The starting design was a 65-residue minibinder that laid two helices against its target, a (S)-ureidoglycine aminohydrolase cupin domain-containing protein from leotiomyceta.

Target: MPCGQGNDTGSSEPNTVPYGSWESFPEQPFPMYAGTKSIIYRSADGKVVVGMLREKGKDTLVWPVDEFLFVTQGTIHIEVHGGESFTLGKGDLMVMKKGQTITFDCSEDFANVAVFMDLEDKVTLV

Starting binder: MSPEERAEVRRRIAEFFRQAFREYREAQRRGDPEEIERARQKLYRRMMAAIMQGSDPEELLRDLR

Co-folded model of the target and the binder:
Amino acid sequence: MPCGQGNDTGSSEPNTVPYGSWESFPEQPFPMYAGTKSIIYRSADGKVVVGMLREKGKDTLVWPVDEFLFVTQGTIHIEVHGGESFTLGKGDLMVMKKGQTITFDCSEDFANVAVFMDLEDKVTLV
Amino acid sequence: MSPEERAEVRRRIAEFFRQAFREYREAQRRGDPEEIERARQKLYRRMMAAIMQGSDPEELLRDLR
């Protein structure tokens, strides 16, 4: 019956969990990608962050952390420098590894769930 | 990842940040609002990558003189 409306995001209470539709969590601006982010979990040591992200644009970055990415909407084109190029759509997933140089190109409606791992410090802007 | 590999990743991230800063200044000189906003977004992404690697943003900015 209760479906988890995403209103307890990031709670430290030991017996609560965030749950719900990927679209159901409160959004904050994510201006570096002209989009939004919904952070649903941060580990106590700050090394793991889980969220839903709506991202736009094209860029090339050196990946600072490991990142699991699962596409929930739209498409993203990926070029792993020194490796393969491919396009992911809804239901597709990948892992970006710390130190890889990756070019990405998001469709206007691109959305994904991501897990960021192996952060060197606590990060509040992801 | 070895300490040497970590140091190399940190250097590459800092270099991407410095290049984005130079591009942002050039975009400001050209004055196109869309170009400036794209360059600002790129710069911010690279600053965040450096922070996630444990870099001090004040040190990155001081090195850009």
């Amino acid at each position: 019956m209760p479906c988890g409306q995403g209103n307890d995001t990031g709670s430290s209470e030991p017996n609560t969990v965030p749950y719900g539709s990927w679209e159901s969590f409160p959004e904050q601006p994510f201006p570096m990608y002209a989009g939004t982010k919904s952070i649903i979990y941060r580990s106590a040591d700050g090394k793991v962050v889980v969220g839903m992200l709506r991202e736009k644009g094209k860029d090339t970055l050196v990946w600072p952390v490991d990142e699991f990415l699962f596409v929930t909407q739209g498409t993203i084109h990926i070029e792993v420098h020194g490796g393969e190029s491919f396009t992911l759509g809804k239901g597709d997933l990948m892992v970006m590894k710390k130190g890889q140089t990756i070019t990405f190109d998001c469709s206007e409606d691109f959305a994904n769930v991501a897990v960021f791992m192996d952060l060197e410090d606590k990060v509040t802007l992801v | 990842m070895s300490p040497e590999e970590r140091a190399e990743v940190r250097r590459r991230i800092a270099e991407f940040f410095r290049q984005a800063f130079r591009e942002y200044r050039e975009a400001q000189r050209r004055g196109d609002p869309e170009e400036i906003e794209r360059a600002r977004q790129k710069l911010y992404r690279r600053m965040m990558a450096a922070i996630m690697q444990g870099s001090d943003p004040e040190e990155l900015l001081r090195d850009l003189r």

The structures and binding effects described here all came from computation, so they are plausible estimates rather than measurements.

The binder's first helix set R12, I13 and F16 against the target's T60–V62 strand and nearby P64, with R12 also hydrogen-bonding to G99 and T101. From the second helix, R45 and R46 converged on the target's D59. Binder residues Q41, Y44 and M48 gathered around the target's M32, while A49, M52 and Q53 covered its P64. This design served as the initial running best.

The first mutant combined V9→A, F16→A and R45→M: predicted binding deteriorated sharply versus the running best. In the parent, V9 touched the target's G99, F16 lay across T60, L61 and V62, and R45 made a salt bridge to D59 and a hydrogen bond to the M32 backbone. The mutant could not be placed reliably, leaving no new contacts to read. Alanine removes hydrophobic surface and methionine cannot replace a charge, so several losses may have added up.

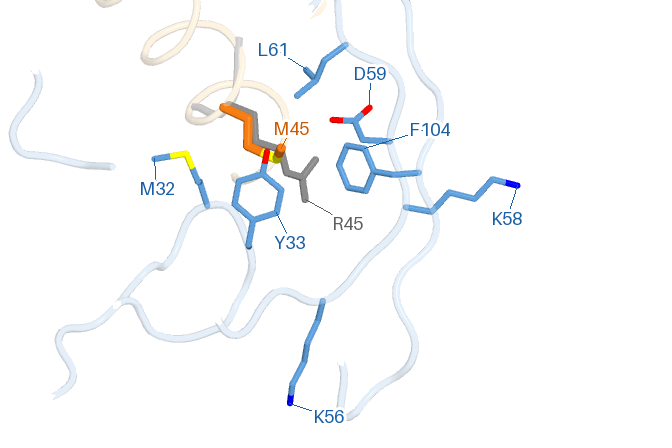
R45→M, laid onto the earlier design's pose near target M32, Y33, D59 and L61, with the old side chain gray, the new one orange and target residues blue. The close-ups each come from a single predicted structure, whose polar contacts are dashed; a bond that most other predictions lack is treated as absent in the text.

When R46→K went into the binder alone, predicted affinity for the target fell steeply. R46 had paired with the target's D59, hydrogen-bonded to the T60 backbone and rested on L61. With lysine, no convincing complex emerged. Since the charge was preserved, I would infer that the site needed arginine's reach and its broad guanidinium group, which can engage a carboxylate and a backbone carbonyl at once.

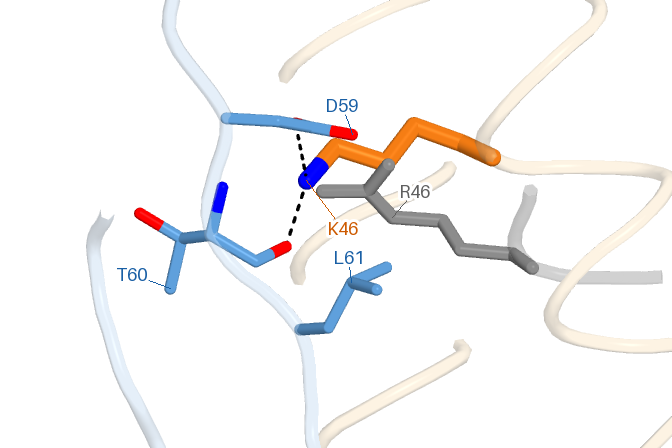
R46→K beside target D59, T60 and L61.

With V9→I and M52→A, the binder's computed affinity fell. I9 kept the contact with the target's G99 and added K98. However, M52 had lain against P64, V65, V123 and V126 and shared a backbone hydrogen bond with E120, whereas alanine only grazed P64 and T124. The binder's M48 also lost the target's L125. Shortening residue 52 seemed the likelier cause, although the swaps were not separated.

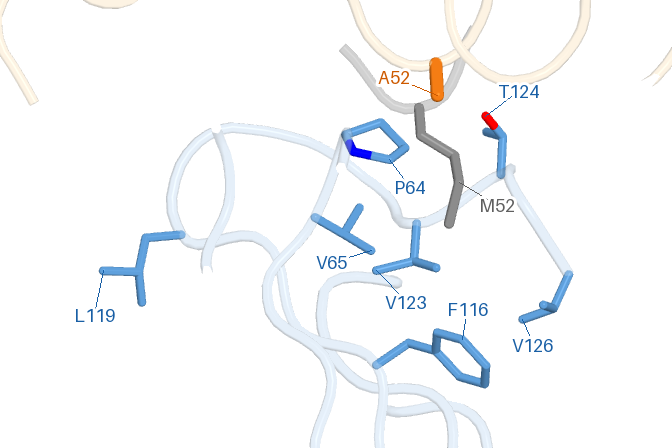
M52→A among target P64, V65, V123 and V126.

On the next prediction, M52→L would make binding about the same. Leucine kept the target's P64 and the backbone bond to E120, and met L119 in place of the valines. A sizeable hydrophobic substitute was apparently adequate in this setting, but the starting design remained the running best.

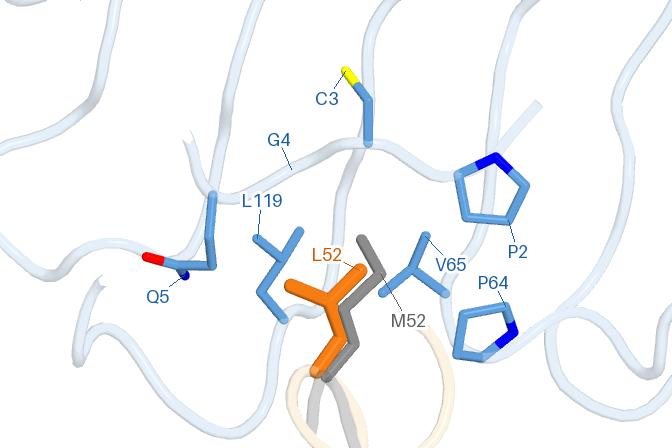
M52→L near target P64, V65 and L119.

The mutant carrying Q53→R and G54→N showed greatly reduced binding in the model. Q53 had sat on the target's P64 and hydrogen-bonded to its backbone, while G54, in the loop just past the helix, brushed E120. No dependable pose was found. Arginine may have been too large beside the proline, or the loop may have needed glycine's backbone freedom.

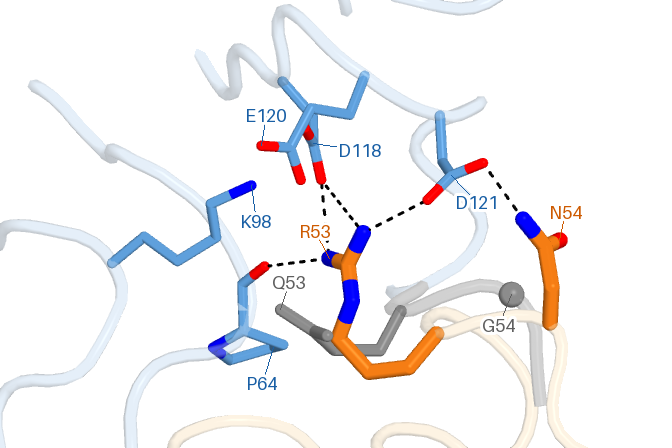
Q53→R and G54→N near target P64, D118 and E120.

Predicted binding after F16→I and R46→K was far weaker. These swaps altered both the ring covering the target's T60–V62 strand and the arginine holding D59 and T60, and the binder no longer docked convincingly. Because R46→K had done as much alone, this said little about isoleucine at 16.

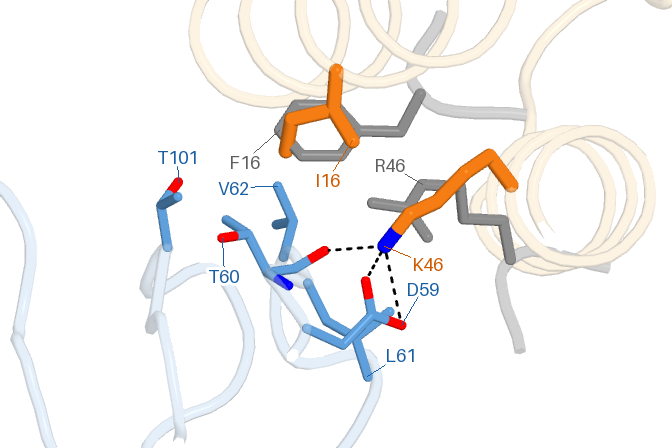
F16→I and R46→K along target D59, T60, L61 and V62.

Next came Y44→K, R45→S and R46→Q: computed binding deteriorated badly against the running best. Y44 had rested on the target's M32 and L125, and both arginines had been paired with D59. There was no trustworthy new pose. Serine and glutamine cannot form salt bridges, so losing the grip on D59 was a plausible explanation, though the tyrosine could also have mattered.

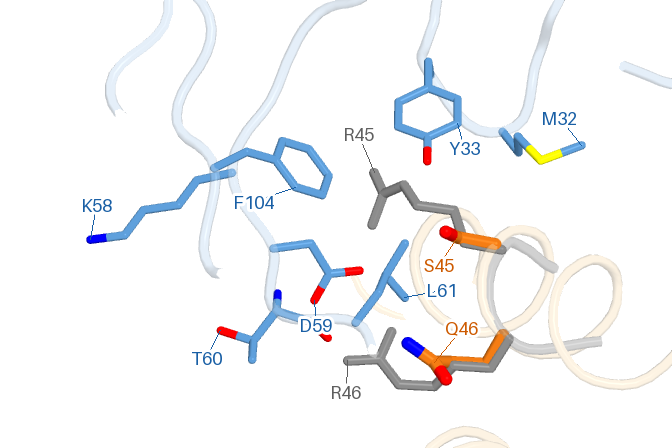
R45→S and R46→Q, laid onto the earlier design's pose near target M32, Y33, D59, T60 and L61.

Putting M48→A into the binder raised its predicted affinity. Methionine had touched the target's M32 and L125, and alanine kept only M32. One turn along the helix, the binder's M52 gained the target's F116 and gave up V126. The contacts did not clearly explain the gain, but a small, helix-favoring residue may have let the surfaces settle together more comfortably. This mutant became the running best.

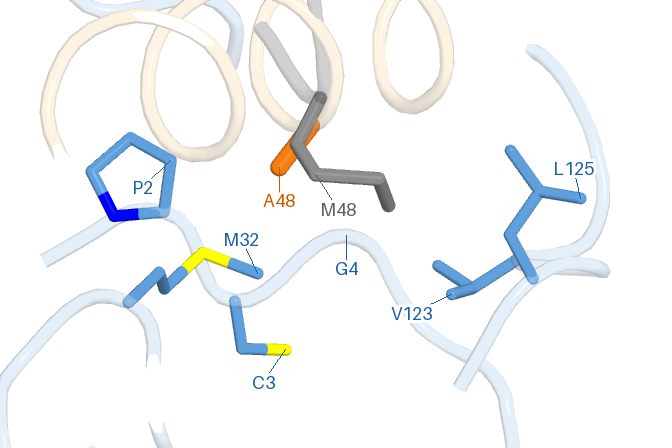
M48→A near target M32, V123 and L125.

With F16→Y, Q41→N and M52→L added to that design, modelled affinity fell. Tyrosine kept only V62 of the target strand that phenylalanine had covered, and the binder's R45 lost L61. N41 preserved both the M32 contact and a hydrogen bond that Q41 had by then formed to the P31 backbone. L52 retained only P64, dropping P2, V65, F116 and the bond to E120. Packing had thinned at both 16 and 52, so either could have been responsible.

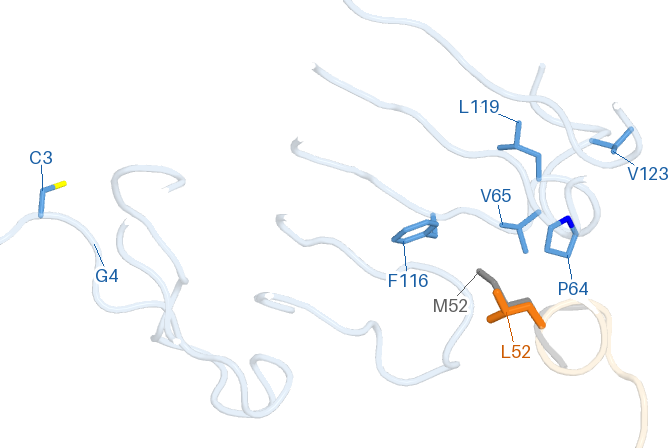
M52→L near target P64, V65, F116 and L119.

By the model's estimate, M52→I alone would make binding weaker. Isoleucine likewise held only the target's P64, and the binder's Y44 came away from M32. Isoleucine branches close to the backbone and suits a helix less well than methionine, so it probably could not follow the same path across this surface.

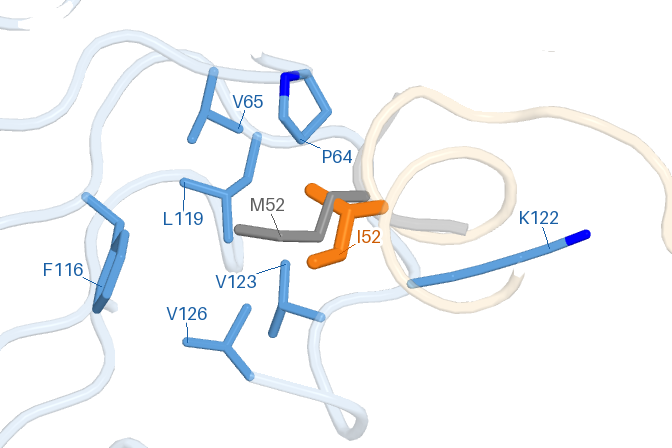
M52→I near target P64, V65 and F116.

The R12→Y, Q41→W and M52→I mutant showed much poorer predicted binding. R12 had lain on the target's V62 while hydrogen-bonding to T101 and the G99 backbone, an arrangement tyrosine would struggle to copy. Tryptophan added bulk where Q41 had met P31 and M32. The model found no settled pose. M52→I had cost less alone, which suggested that at least one aromatic swap added to the damage.

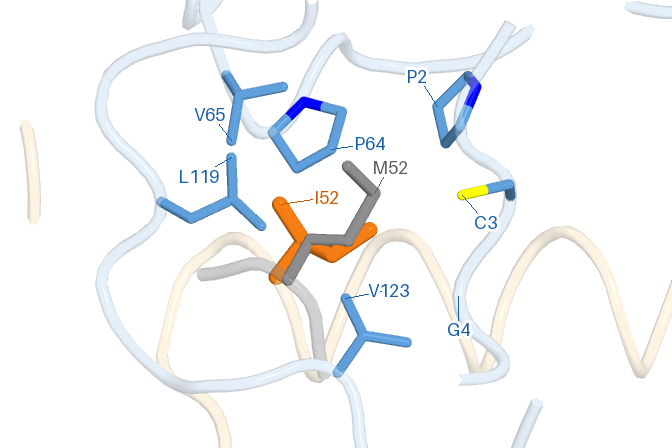
M52→I, laid onto the earlier design's pose near target P64, V65 and V123.

Binding after R6→K, V9→I and R38→E was predicted to be stronger. R6 had stood close to the target's K98, positive against positive, whereas K6 lightly touched the acidic E120. I9 again reached K98 as well as G99, and the binder's I51 picked up the target's D121. Residue 38 had no persistent target contact in either form. Less repulsion and fuller packing were both reasonable explanations, though no swap could be credited individually. All three were carried into the new running best.

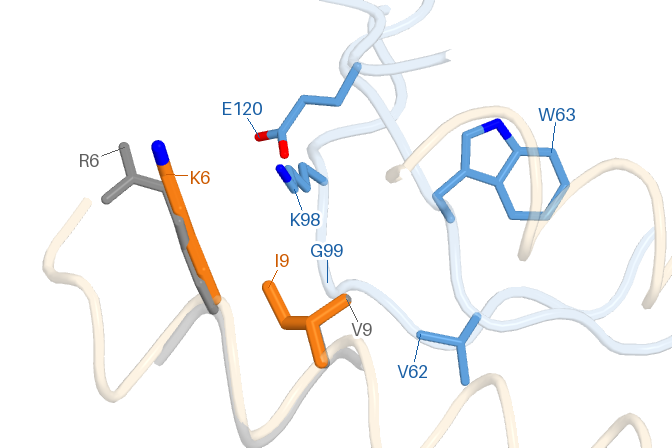
V9→I and R6→K near target K98, G99 and E120.

K6→R, F16→Y and K42→Q followed: expected binding dropped far below the running best, and no reliable pose remained. The swaps restored the arginine that had sat near the target's K98, put a hydroxyl on the ring covering T60–V62, and removed a positive charge lying against D59. Any of these might have hurt.

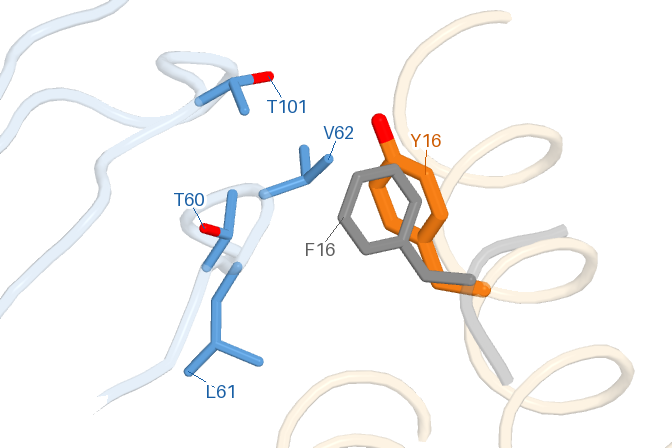
F16→Y, laid onto the earlier design's pose over target T60, L61, V62 and T101.

When K6→F and A49→V were introduced, computed affinity fell a long way. F6 lay against the target's K98 and E120, V49 sat on P64 as alanine had, and Q53 recovered its hydrogen bond to the P64 backbone. But the binder's Q41 lost both P31 and M32, and I51 lost D121. Extra bulk at 49 may have levered the helix away, or phenylalanine may have been a poor partner for two charged residues.

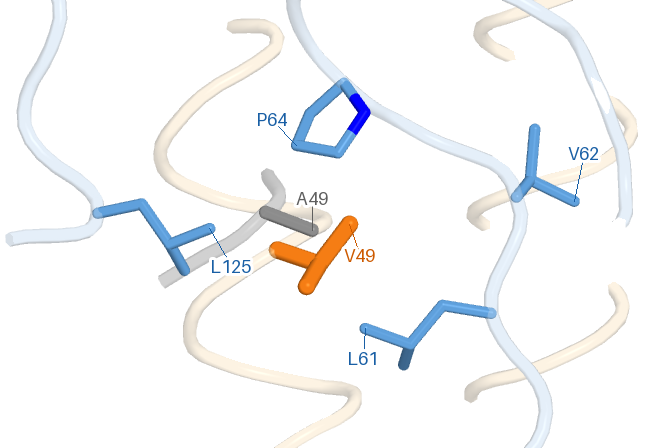
A49→V near target L61, V62 and P64.

With Y44→W and Q53→A, predicted affinity stayed about where it was. Tryptophan extended the contact with the target's M32 to P31, and alanine still touched P64. The binder's A48 and M52 also reached the target's L125 and V126, respectively. The added packing brought no clear net benefit, and neither swap was kept.

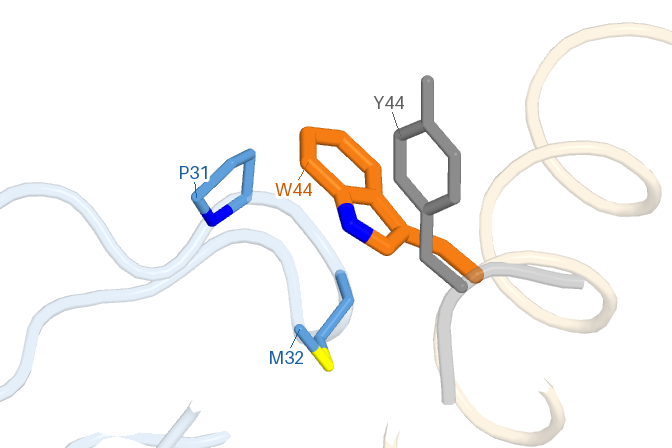
Y44→W beside target P31 and M32.

According to the model, I9→D, K42→E and Q53→V would make binding far weaker. The original residues had met the target's K98 and G99, its D59 and its P64, respectively, and the mutant gave no credible complex. Glutamate at 42 would put like charges together at D59, while aspartate at 9 would replace hydrophobic packing with a charge that is costly to bury. Those seemed likelier problems than the valine.

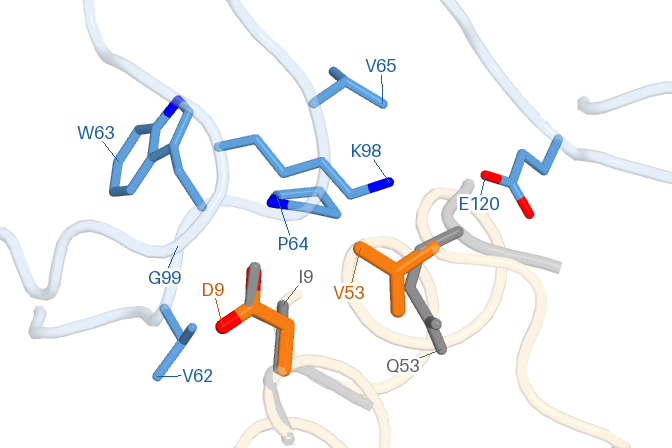
I9→D and Q53→V, laid onto the earlier design's pose near target P64, K98 and G99.

The Q41→R and Q53→V mutant showed improved predicted binding. R41 lay along the target's P31 and M32, without glutamine's backbone hydrogen bond, and V53 stayed on P64. Elsewhere the binder's Y44 lost M32, I51 lost D121 and M52 lost V65, so the contacts offered no simple explanation. Arginine's long aliphatic stem and valine's compact surface may each have suited a proline. Both swaps were kept, and valine at 53 was evidently tolerable here.

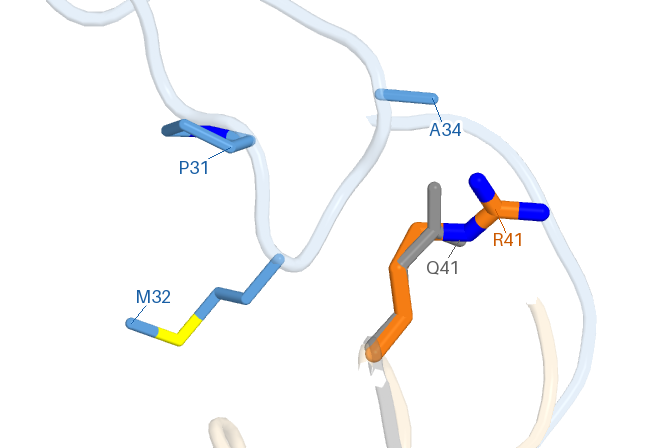
Q41→R near target P31, M32 and A34.

That mutant was the best design overall, with a confidently modelled interface and far better predicted binding than the start. It carried R6→K, V9→I, R38→E, Q41→R, M48→A and Q53→V, and in its structure K6 formed a salt bridge with the target's E120.

Final binder: MSPEEKAEIRRRIAEFFRQAFREYREAQRRGDPEEIEEARRKLYRRMAAAIMVGSDPEELLRDLR

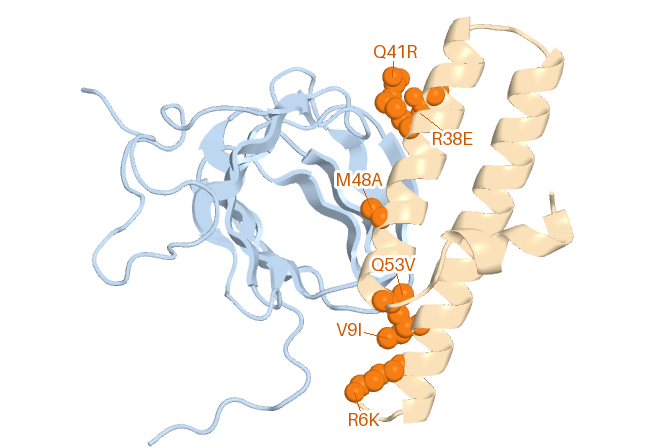
The whole final complex, with the target pale blue, the binder pale orange and the side chains that differ from the start as orange spheres.

The predictions favored a binder that surrounds the target's D59 with positive residues at 42, 45 and 46. The clearest requirement was arginine at 46, where even lysine was a poor substitute. They also favored keeping F16 over the T60–V62 strand and R12 against G99 and T101, although these, like K42 and R45, were only changed in combination. I13, which covered V62 and P64, was never varied.

Around the target's P64, the preferred side chains were nonpolar and closely sized: alanine at 49, methionine at 52 and a compact residue such as valine at 53. Near M32, alanine beat methionine at 48, and the best design had arginine at 41. Lysine at 6 and isoleucine at 9 suited the target's K98, G99 and E120. The predictions argued against isoleucine at 52 and, on less direct evidence, against acidic residues at 9 or 42, changes to the ring at 16, and added bulk at 6 or 49.